User: The target is a 3-hydroxyacyl-ACP dehydratase from Campylobacterota: MTNILTDGLYEIISLDKEAVELQLSDASHPVFKAHFENNPLLPGFLQLDIIAEILDKEVEAIINTKFMKPILPGMCIKYLLSKTKRGQRVQIFDRESNTVSDMRISWQDR

The starting binder is a nanobody, numbered sequentially along its chain: EVQLVESGGGLVQPGGSLRLSCAASGVTDPIIGMGWFRQAPGKGREFVATHRFVLADERTNYADSVKGRFTISRDNAGNSVYLQMNSLRAEDTAVYYCLFRAIRLRRNGETYDYWGQGTQVTVSS

A model of the two together, with the target as the first chain:
Amino acid sequence: MTNILTDGLYEIISLDKEAVELQLSDASHPVFKAHFENNPLLPGFLQLDIIAEILDKEVEAIINTKFMKPILPGMCIKYLLSKTKRGQRVQIFDRESNTVSDMRISWQDR
Amino acid sequence: EVQLVESGGGLVQPGGSLRLSCAASGVTDPIIGMGWFRQAPGKGREFVATHRFVLADERTNYADSVKGRFTISRDNAGNSVYLQMNSLRAEDTAVYYCLFRAIRLRRNGETYDYWGQGTQVTVSS
């Protein structure tokens, strides 16, 4: 189920056991058109909303987040998921394999 | 062309066991789930078991009526799904359908299902 903010925001390019690659929309999408500081970017909460909706899960808690680089319209990004003792690590990389976000969260019970 | 090949159905006595198999070929999008449904004569199609596997997140669910007796499994490649049915009862008599769920690449998370043609399981003395 796609929420209003994520509708049309991305296309899934590839999906394997631990990673998903996304093509983000251009700047015409409402998330980017909402003139935010004249420099449109993908907000941190939407970075998690995207992967939550792909997994059909809900975030229970955000343990830690680090945002190294902004995620811009039209970017191709890769999510890499790995388990931690306390939950889930979510890393996001750009096309050049630079880390752009690194987050630790927990999911609600299934 | 997508093809789903089911096997393993048949006639069995109450208390017996059967193992259903379903193999998929020609699916080009990632498979993210597999399952079994059944339909008894004069009834609607009912859920039996599902196995979901997205990004190393694996979930298995069973209908209450089969818990502890039936086990869903798949091969490592994800091309085949199985249903081990133990302690069979007359009420398990039905046509059993396999399900493969795929996620459409270049879409916003859109999924779609492939259904098998069904295999008859009859539990009778």

Where do they meet?

Model: The site runs along the target's Y10–L15 strand, through the D16–E18 loop, and over to a helix carrying I54 and L55. The binder's CDR3 lies along the strand, while CDR2 reaches the loop and helix. All structures and verdicts on binding here come from computation, not measurement. Each round's substitutions are made in the incumbent, the best binder so far, and judged against it.

User: Round 1 is R107N in CDR3, where the arginine forms a backbone-to-backbone hydrogen bond with target I12. What happens?

Model: The variant ranks worse, with no reliable placement on the target. Asparagine could make the same backbone bond, so the contacts leave the loss unexplained.

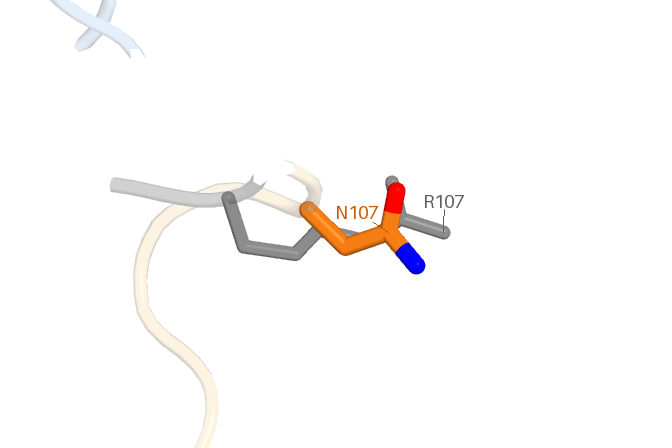
R107N laid onto the earlier pose, with the old side chain gray and the new one orange; target residues, blue in these close-ups, are too distant to appear. The close-ups each come from a single predicted structure, whose polar contacts are dashed; a bond that most other predictions lack is treated as absent in the text.

User: Round 2 is D57W in CDR2. The aspartate rests against target K57 and forms a salt bridge with it.

Model: This is predicted to be damaging, and the binding mode becomes uncertain. Tryptophan is bulky and neutral, so it probably forfeits a useful charge pair.

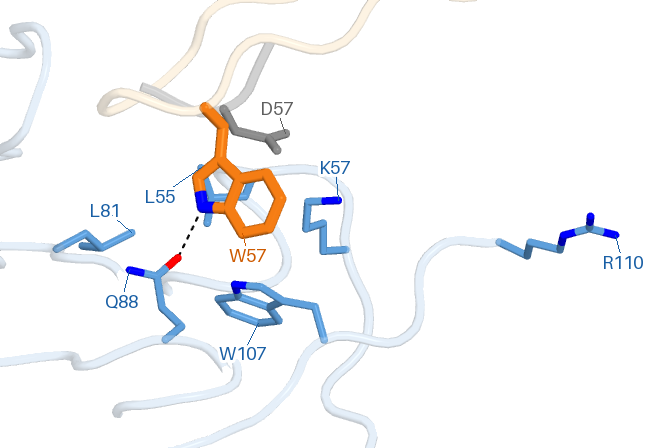
D57W with target L55, K57, L81, Q88, W107 and R110.

User: Round 3 combines L105T and R106A in CDR3. L105 lies against target I13 and S14, while R106 has a salt bridge to target E11 and a backbone bond to I12.

Model: Together they rank worse, and no dependable complex emerges. Reduced packing or the missing charge could matter, but the two effects cannot be separated.

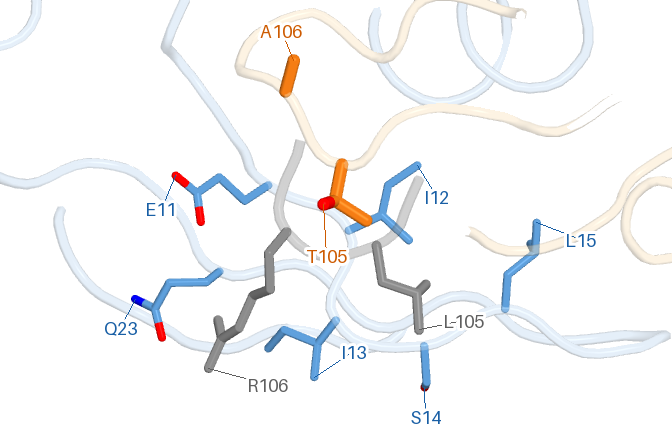
L105T and R106A with target E11 through L15 and Q23.

User: What about N108G in round 4? This CDR3 asparagine only grazes target T2, T6, D7, G8 and Y10.

Model: It ranks worse, leaving the binder without a well-defined position. Such light contacts hardly explain that, though glycine removes a polar group and may loosen the loop.

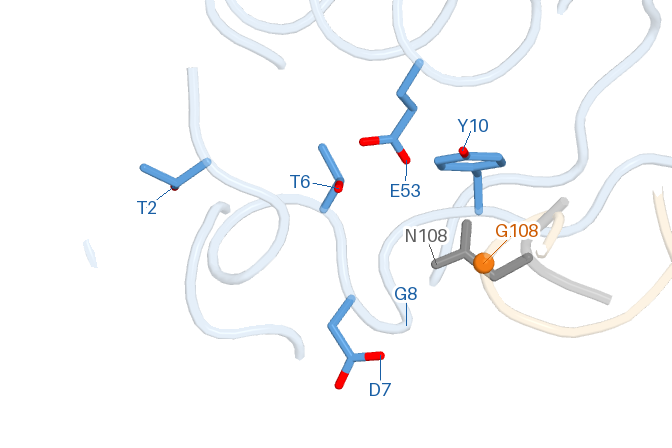
N108G with target T2, T6, D7, G8 and Y10.

User: Round 5 pairs R52V with L105D. R52, in CDR2, hydrogen-bonds to the backbone of target L55, and L105 touches target I13 and S14.

Model: The pair is predicted to be damaging, with no trustworthy pose. Valine's side chain cannot donate that bond, and aspartate puts charge where a hydrocarbon packed. Either could be responsible.

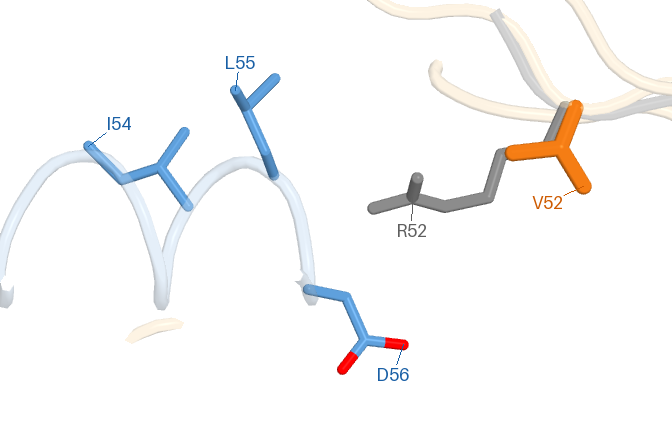
R52V laid onto the earlier pose, with target I54, L55 and D56.

User: Round 6 makes L55N and I103F. Binder L55, in CDR2, nestles among target L15, E18, A19, V20, L55 and L81. I103, in CDR3, contacts target I12 and L15.

Model: The result ranks worse and cannot be placed with confidence. A polar amide may suit that largely hydrophobic pocket poorly, or phenylalanine may crowd the strand; neither is tested alone here.

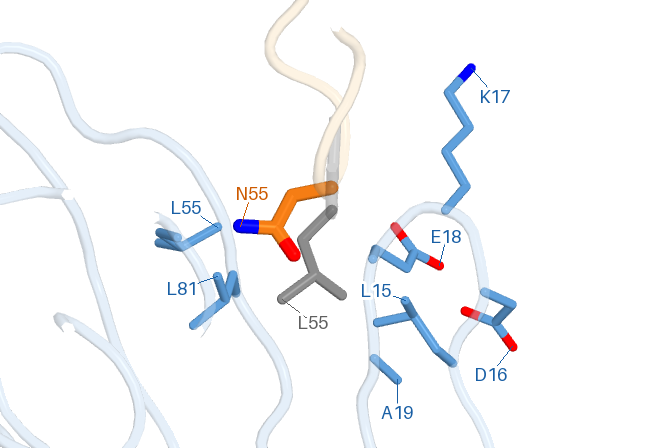
L55N laid onto the earlier pose, with target L15 through A19, L55 and L81.

User: Round 7 brings L105R and N108M, replacing the leucine against target I13 and S14 and the asparagine that brushes the target around G8.

Model: These are predicted to be damaging, and the arrangement of the complex is unclear. Both side chains grow longer, one gaining charge and the other losing polarity, so the cause is ambiguous.

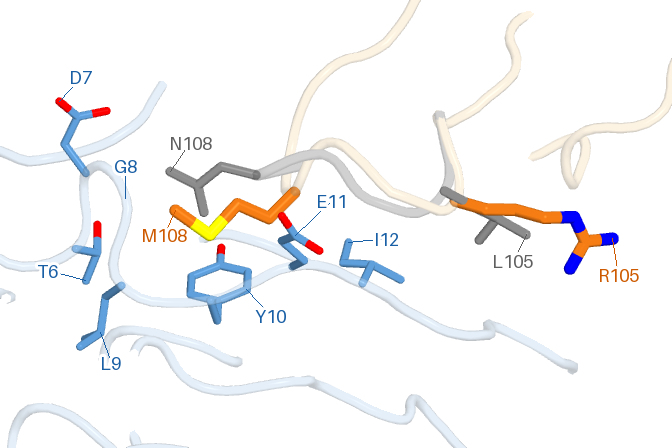
N108M and L105R laid onto the earlier pose, with target T6 through I12.

User: Round 8 is L55F alone, in the pocket lined by target L15, V20, L55 and L81.

Model: Phenylalanine ranks worse, yielding no convincing pose. It remains hydrophobic, which suggests that the pocket also selects for shape and fits leucine better than a rigid ring.

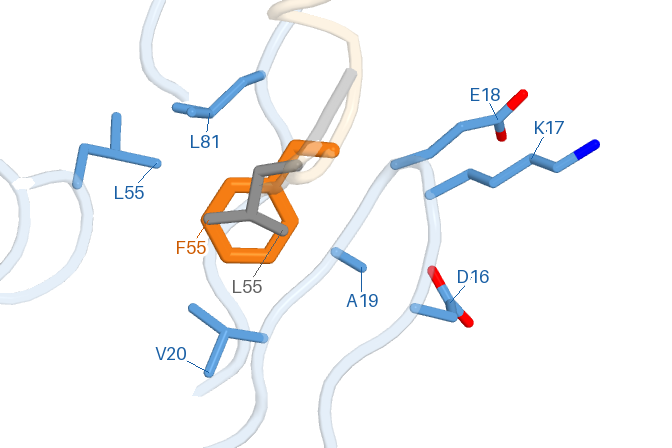
L55F with target D16 through V20, L55 and L81.

User: Round 9 tries N108T, at the asparagine lightly touching target T2, T6, D7, G8 and Y10.

Model: This is predicted to be tolerated, ranking about level, so the incumbent stays. Threonine skims target Y10 and E11, while P30 in the binder's CDR1 loses contact with target L15. A small polar side chain may be enough here.

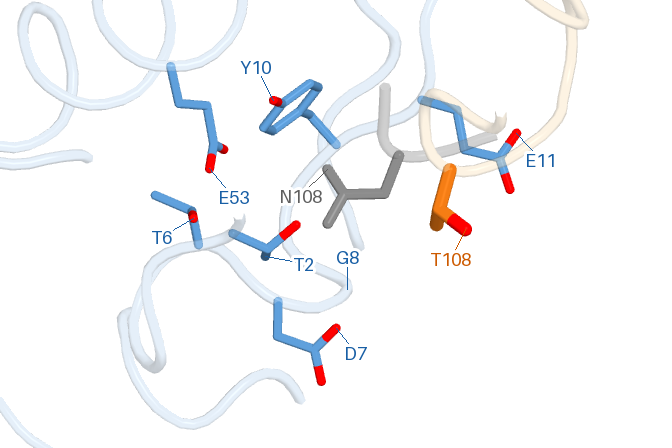
N108T with target T6, D7, G8, Y10 and E11.

User: Round 10 is A56Y in CDR2. The alanine shares a backbone hydrogen bond with target K17.

Model: The ranking is essentially unchanged, and the substitution is not kept. Tyrosine preserves that bond, leans on target L81 and Q88, and hydrogen-bonds to target Q88 and W107. There seems to be room for a ring, but extra contacts need not bring a predicted gain.

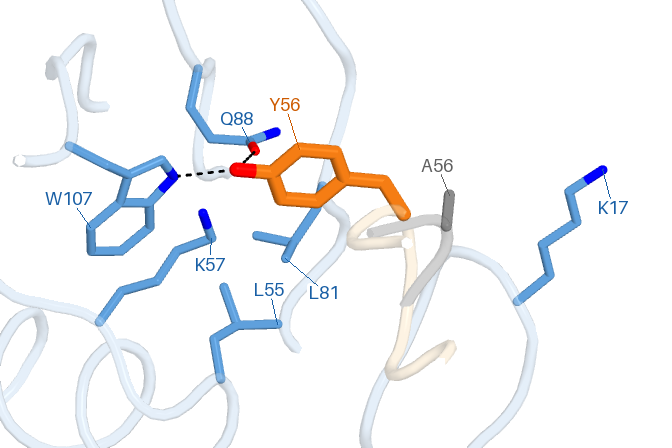
A56Y with target K17, L81, Q88 and W107.

User: In round 11, R52L replaces the arginine bonded to the backbone of target L55. How does it fare?

Model: It ranks worse, with no credible placement. This time the position changes alone. Leucine, like valine, has no side-chain donor, so arginine's bond to the end of the target helix probably matters.

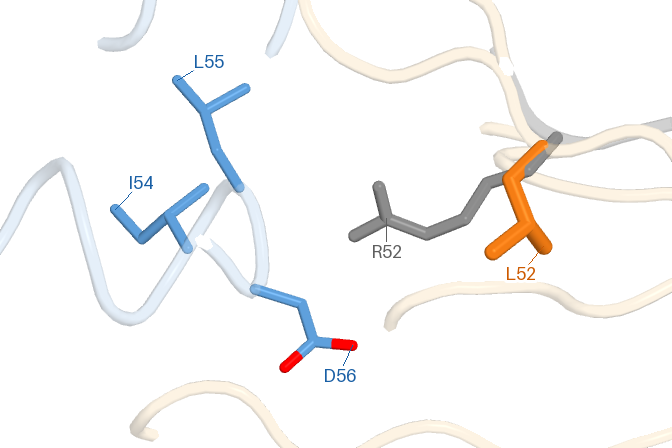
R52L with target I54, L55 and D56.

User: Round 12 is R107S, again at the arginine whose backbone pairs with target I12.

Model: Serine ranks better, and this variant becomes the incumbent. The I12 bond persists, and neighbouring binder N108 gains hydrogen bonds to the backbone of target G8 and Y10. Serine may let the loop settle into a shape that positions N108. Being shorter than arginine cannot be the whole reason, given asparagine's result.

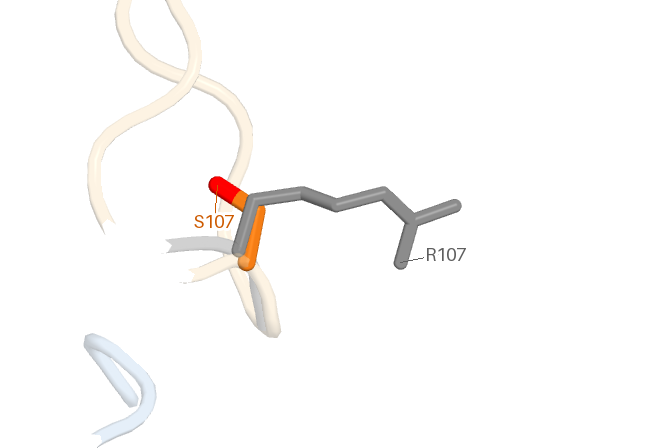
R107S, with no target residue near enough to draw.

User: Round 13 applies N108G to this incumbent, where the asparagine bonds to the backbone of target G8 and Y10.

Model: It is predicted to be severely damaging, and no reliable pose remains. Glycine has no side chain to make those bonds. The drop is larger than in round 4, consistent with N108 now contributing more.

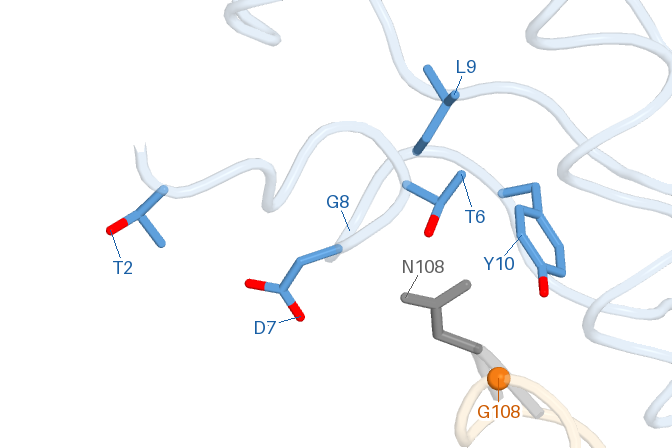
N108G with target T2 and T6 through Y10.

User: Round 14 is N108L, replacing the same partner of target G8 and Y10.

Model: Leucine ranks far worse, and the binder's position is unresolved. It resembles asparagine in size but lacks the amide, suggesting that exposed target backbone needs a hydrogen-bonding partner rather than mere bulk.

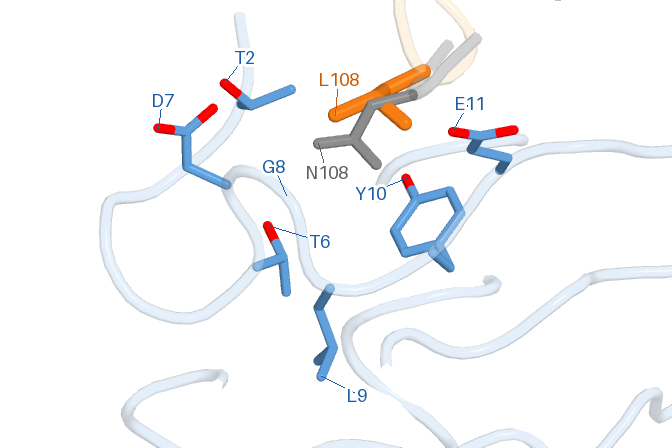
N108L with target T2 and T6 through E11.

User: Round 15 combines L55F and N108L, changing the leucine in the target's pocket and the asparagine bonded to target G8 and Y10.

Model: The combination ranks far worse, again without a dependable complex. Each substitution has ranked worse alone, and nothing suggests that they compensate for each other.

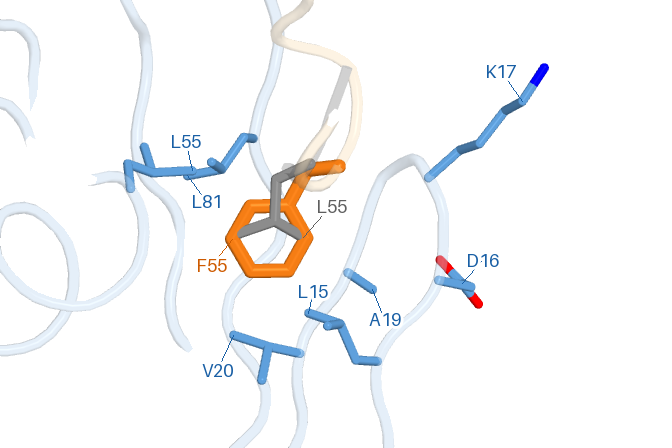
L55F with target L15, D16, K17, A19, V20, L55 and L81.

User: Round 16 is S107V. The serine's contact is its backbone bond with target I12.

Model: Valine is predicted to be strongly damaging. It keeps no stable target contact, and CDR2 suffers too: binder R52 loses a bond to the backbone of target I54, and binder R59 loses both a backbone contact and a salt bridge with target D56. Valine's branched side chain may distort CDR3 enough to shift the whole binder.

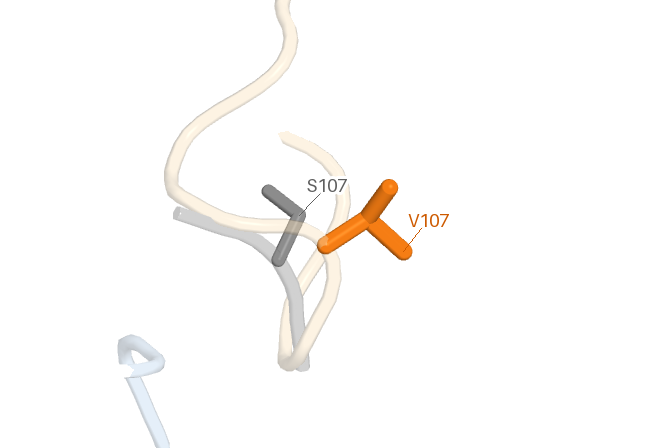
S107V, with no target residue close enough to show.

User: Round 17 tests L55F alone with S107 in place. The leucine sits among target L15, E18, A19, V20, L55 and L81.

Model: It ranks far worse, with no well-supported binding mode. The revised CDR3 does not rescue phenylalanine, strengthening the inference that this pocket is a close fit for leucine.

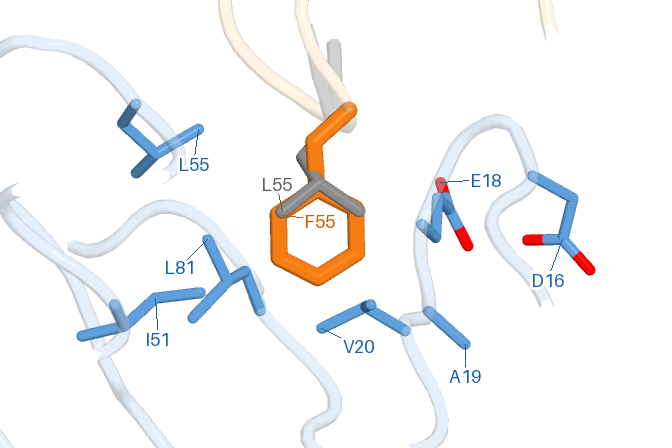
L55F with target E18, A19, V20, I51, L55 and L81.

User: Round 18 is A56N, at the alanine sharing a backbone bond with target K17.

Model: This is predicted to be advantageous and joins S107 in the incumbent. Asparagine retains the bond and also packs against K17. A modest polar side chain may suit this charged loop, whereas tyrosine reached toward other residues without a gain.

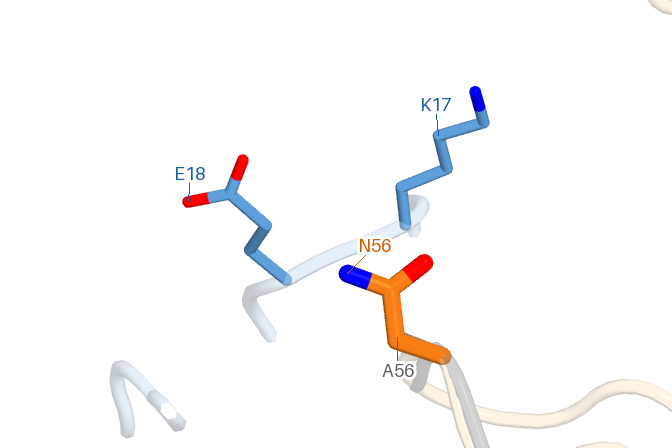
A56N with target K17 and E18.

User: Round 19 pairs F53S with R106G. F53, in CDR2, has no lasting target contact. In this incumbent, R106 shares a backbone bond with target I12 and rests on I13.

Model: The pair ranks better, and both are carried forward. S53 likewise makes no lasting contact, while G106 keeps the I12 bond and gives up the I13 packing. The contacts do not explain the gain. Glycine might ease the loop's backbone geometry, but neither substitution can be credited alone.

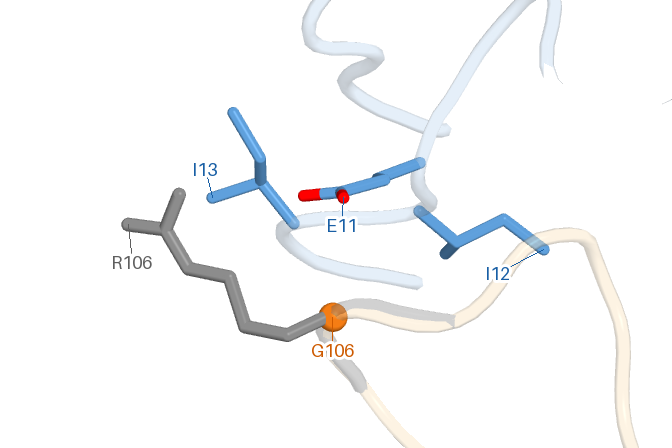
R106G with target E11, I12 and I13.

User: Which design is best overall?

Model: The one carrying F53S, A56N, R106G and R107S: EVQLVESGGGLVQPGGSLRLSCAASGVTDPIIGMGWFRQAPGKGREFVATHRSVLNDERTNYADSVKGRFTISRDNAGNSVYLQMNSLRAEDTAVYYCLFRAIRLGSNGETYDYWGQGTQVTVSS

It ranks far better than the start, and its predicted interface is moderately confident.

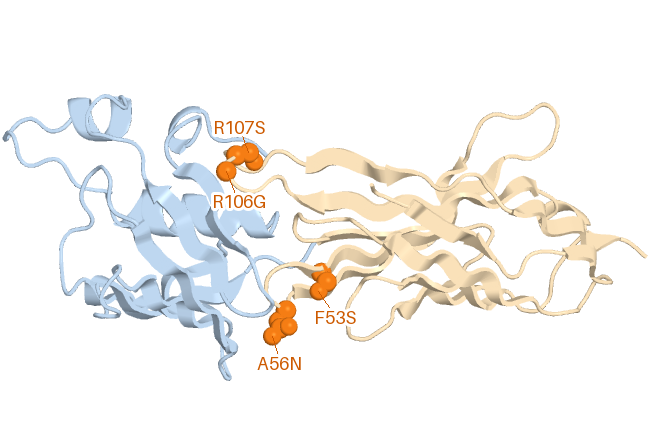
The final complex, with the target pale blue, the binder pale orange and the changed side chains as orange spheres.

User: So what does this target want from a binder?

Model: The predictions favor two anchoring regions. In CDR2, binder L55 fills the pocket formed by target L15, V20, L55 and L81. Around it, binder R52 bonds to the backbone of target I54 and L55, N56 meets target K17, and D57 pairs with target K57. Binder R59 also forms a salt bridge with target D56, though that position is untested.

In CDR3, binder G106 and S107 bond through their backbones to target I12, and N108 bonds to the backbone of target T6, G8 and Y10. Serine is the favored residue tried at 107, and 108 appears to need a small polar side chain. Binder I103 and L105 supply hydrophobic packing along the strand, although they change only in paired substitutions, so their individual needs are less certain.

The predictions argue against phenylalanine at binder position 55, hydrophobic replacements at 52, tryptophan at 57, asparagine or valine at 107, and glycine or leucine at 108. They favor a snug leucine in the pocket and well-placed hydrogen bonds to the target's backbone over added bulk.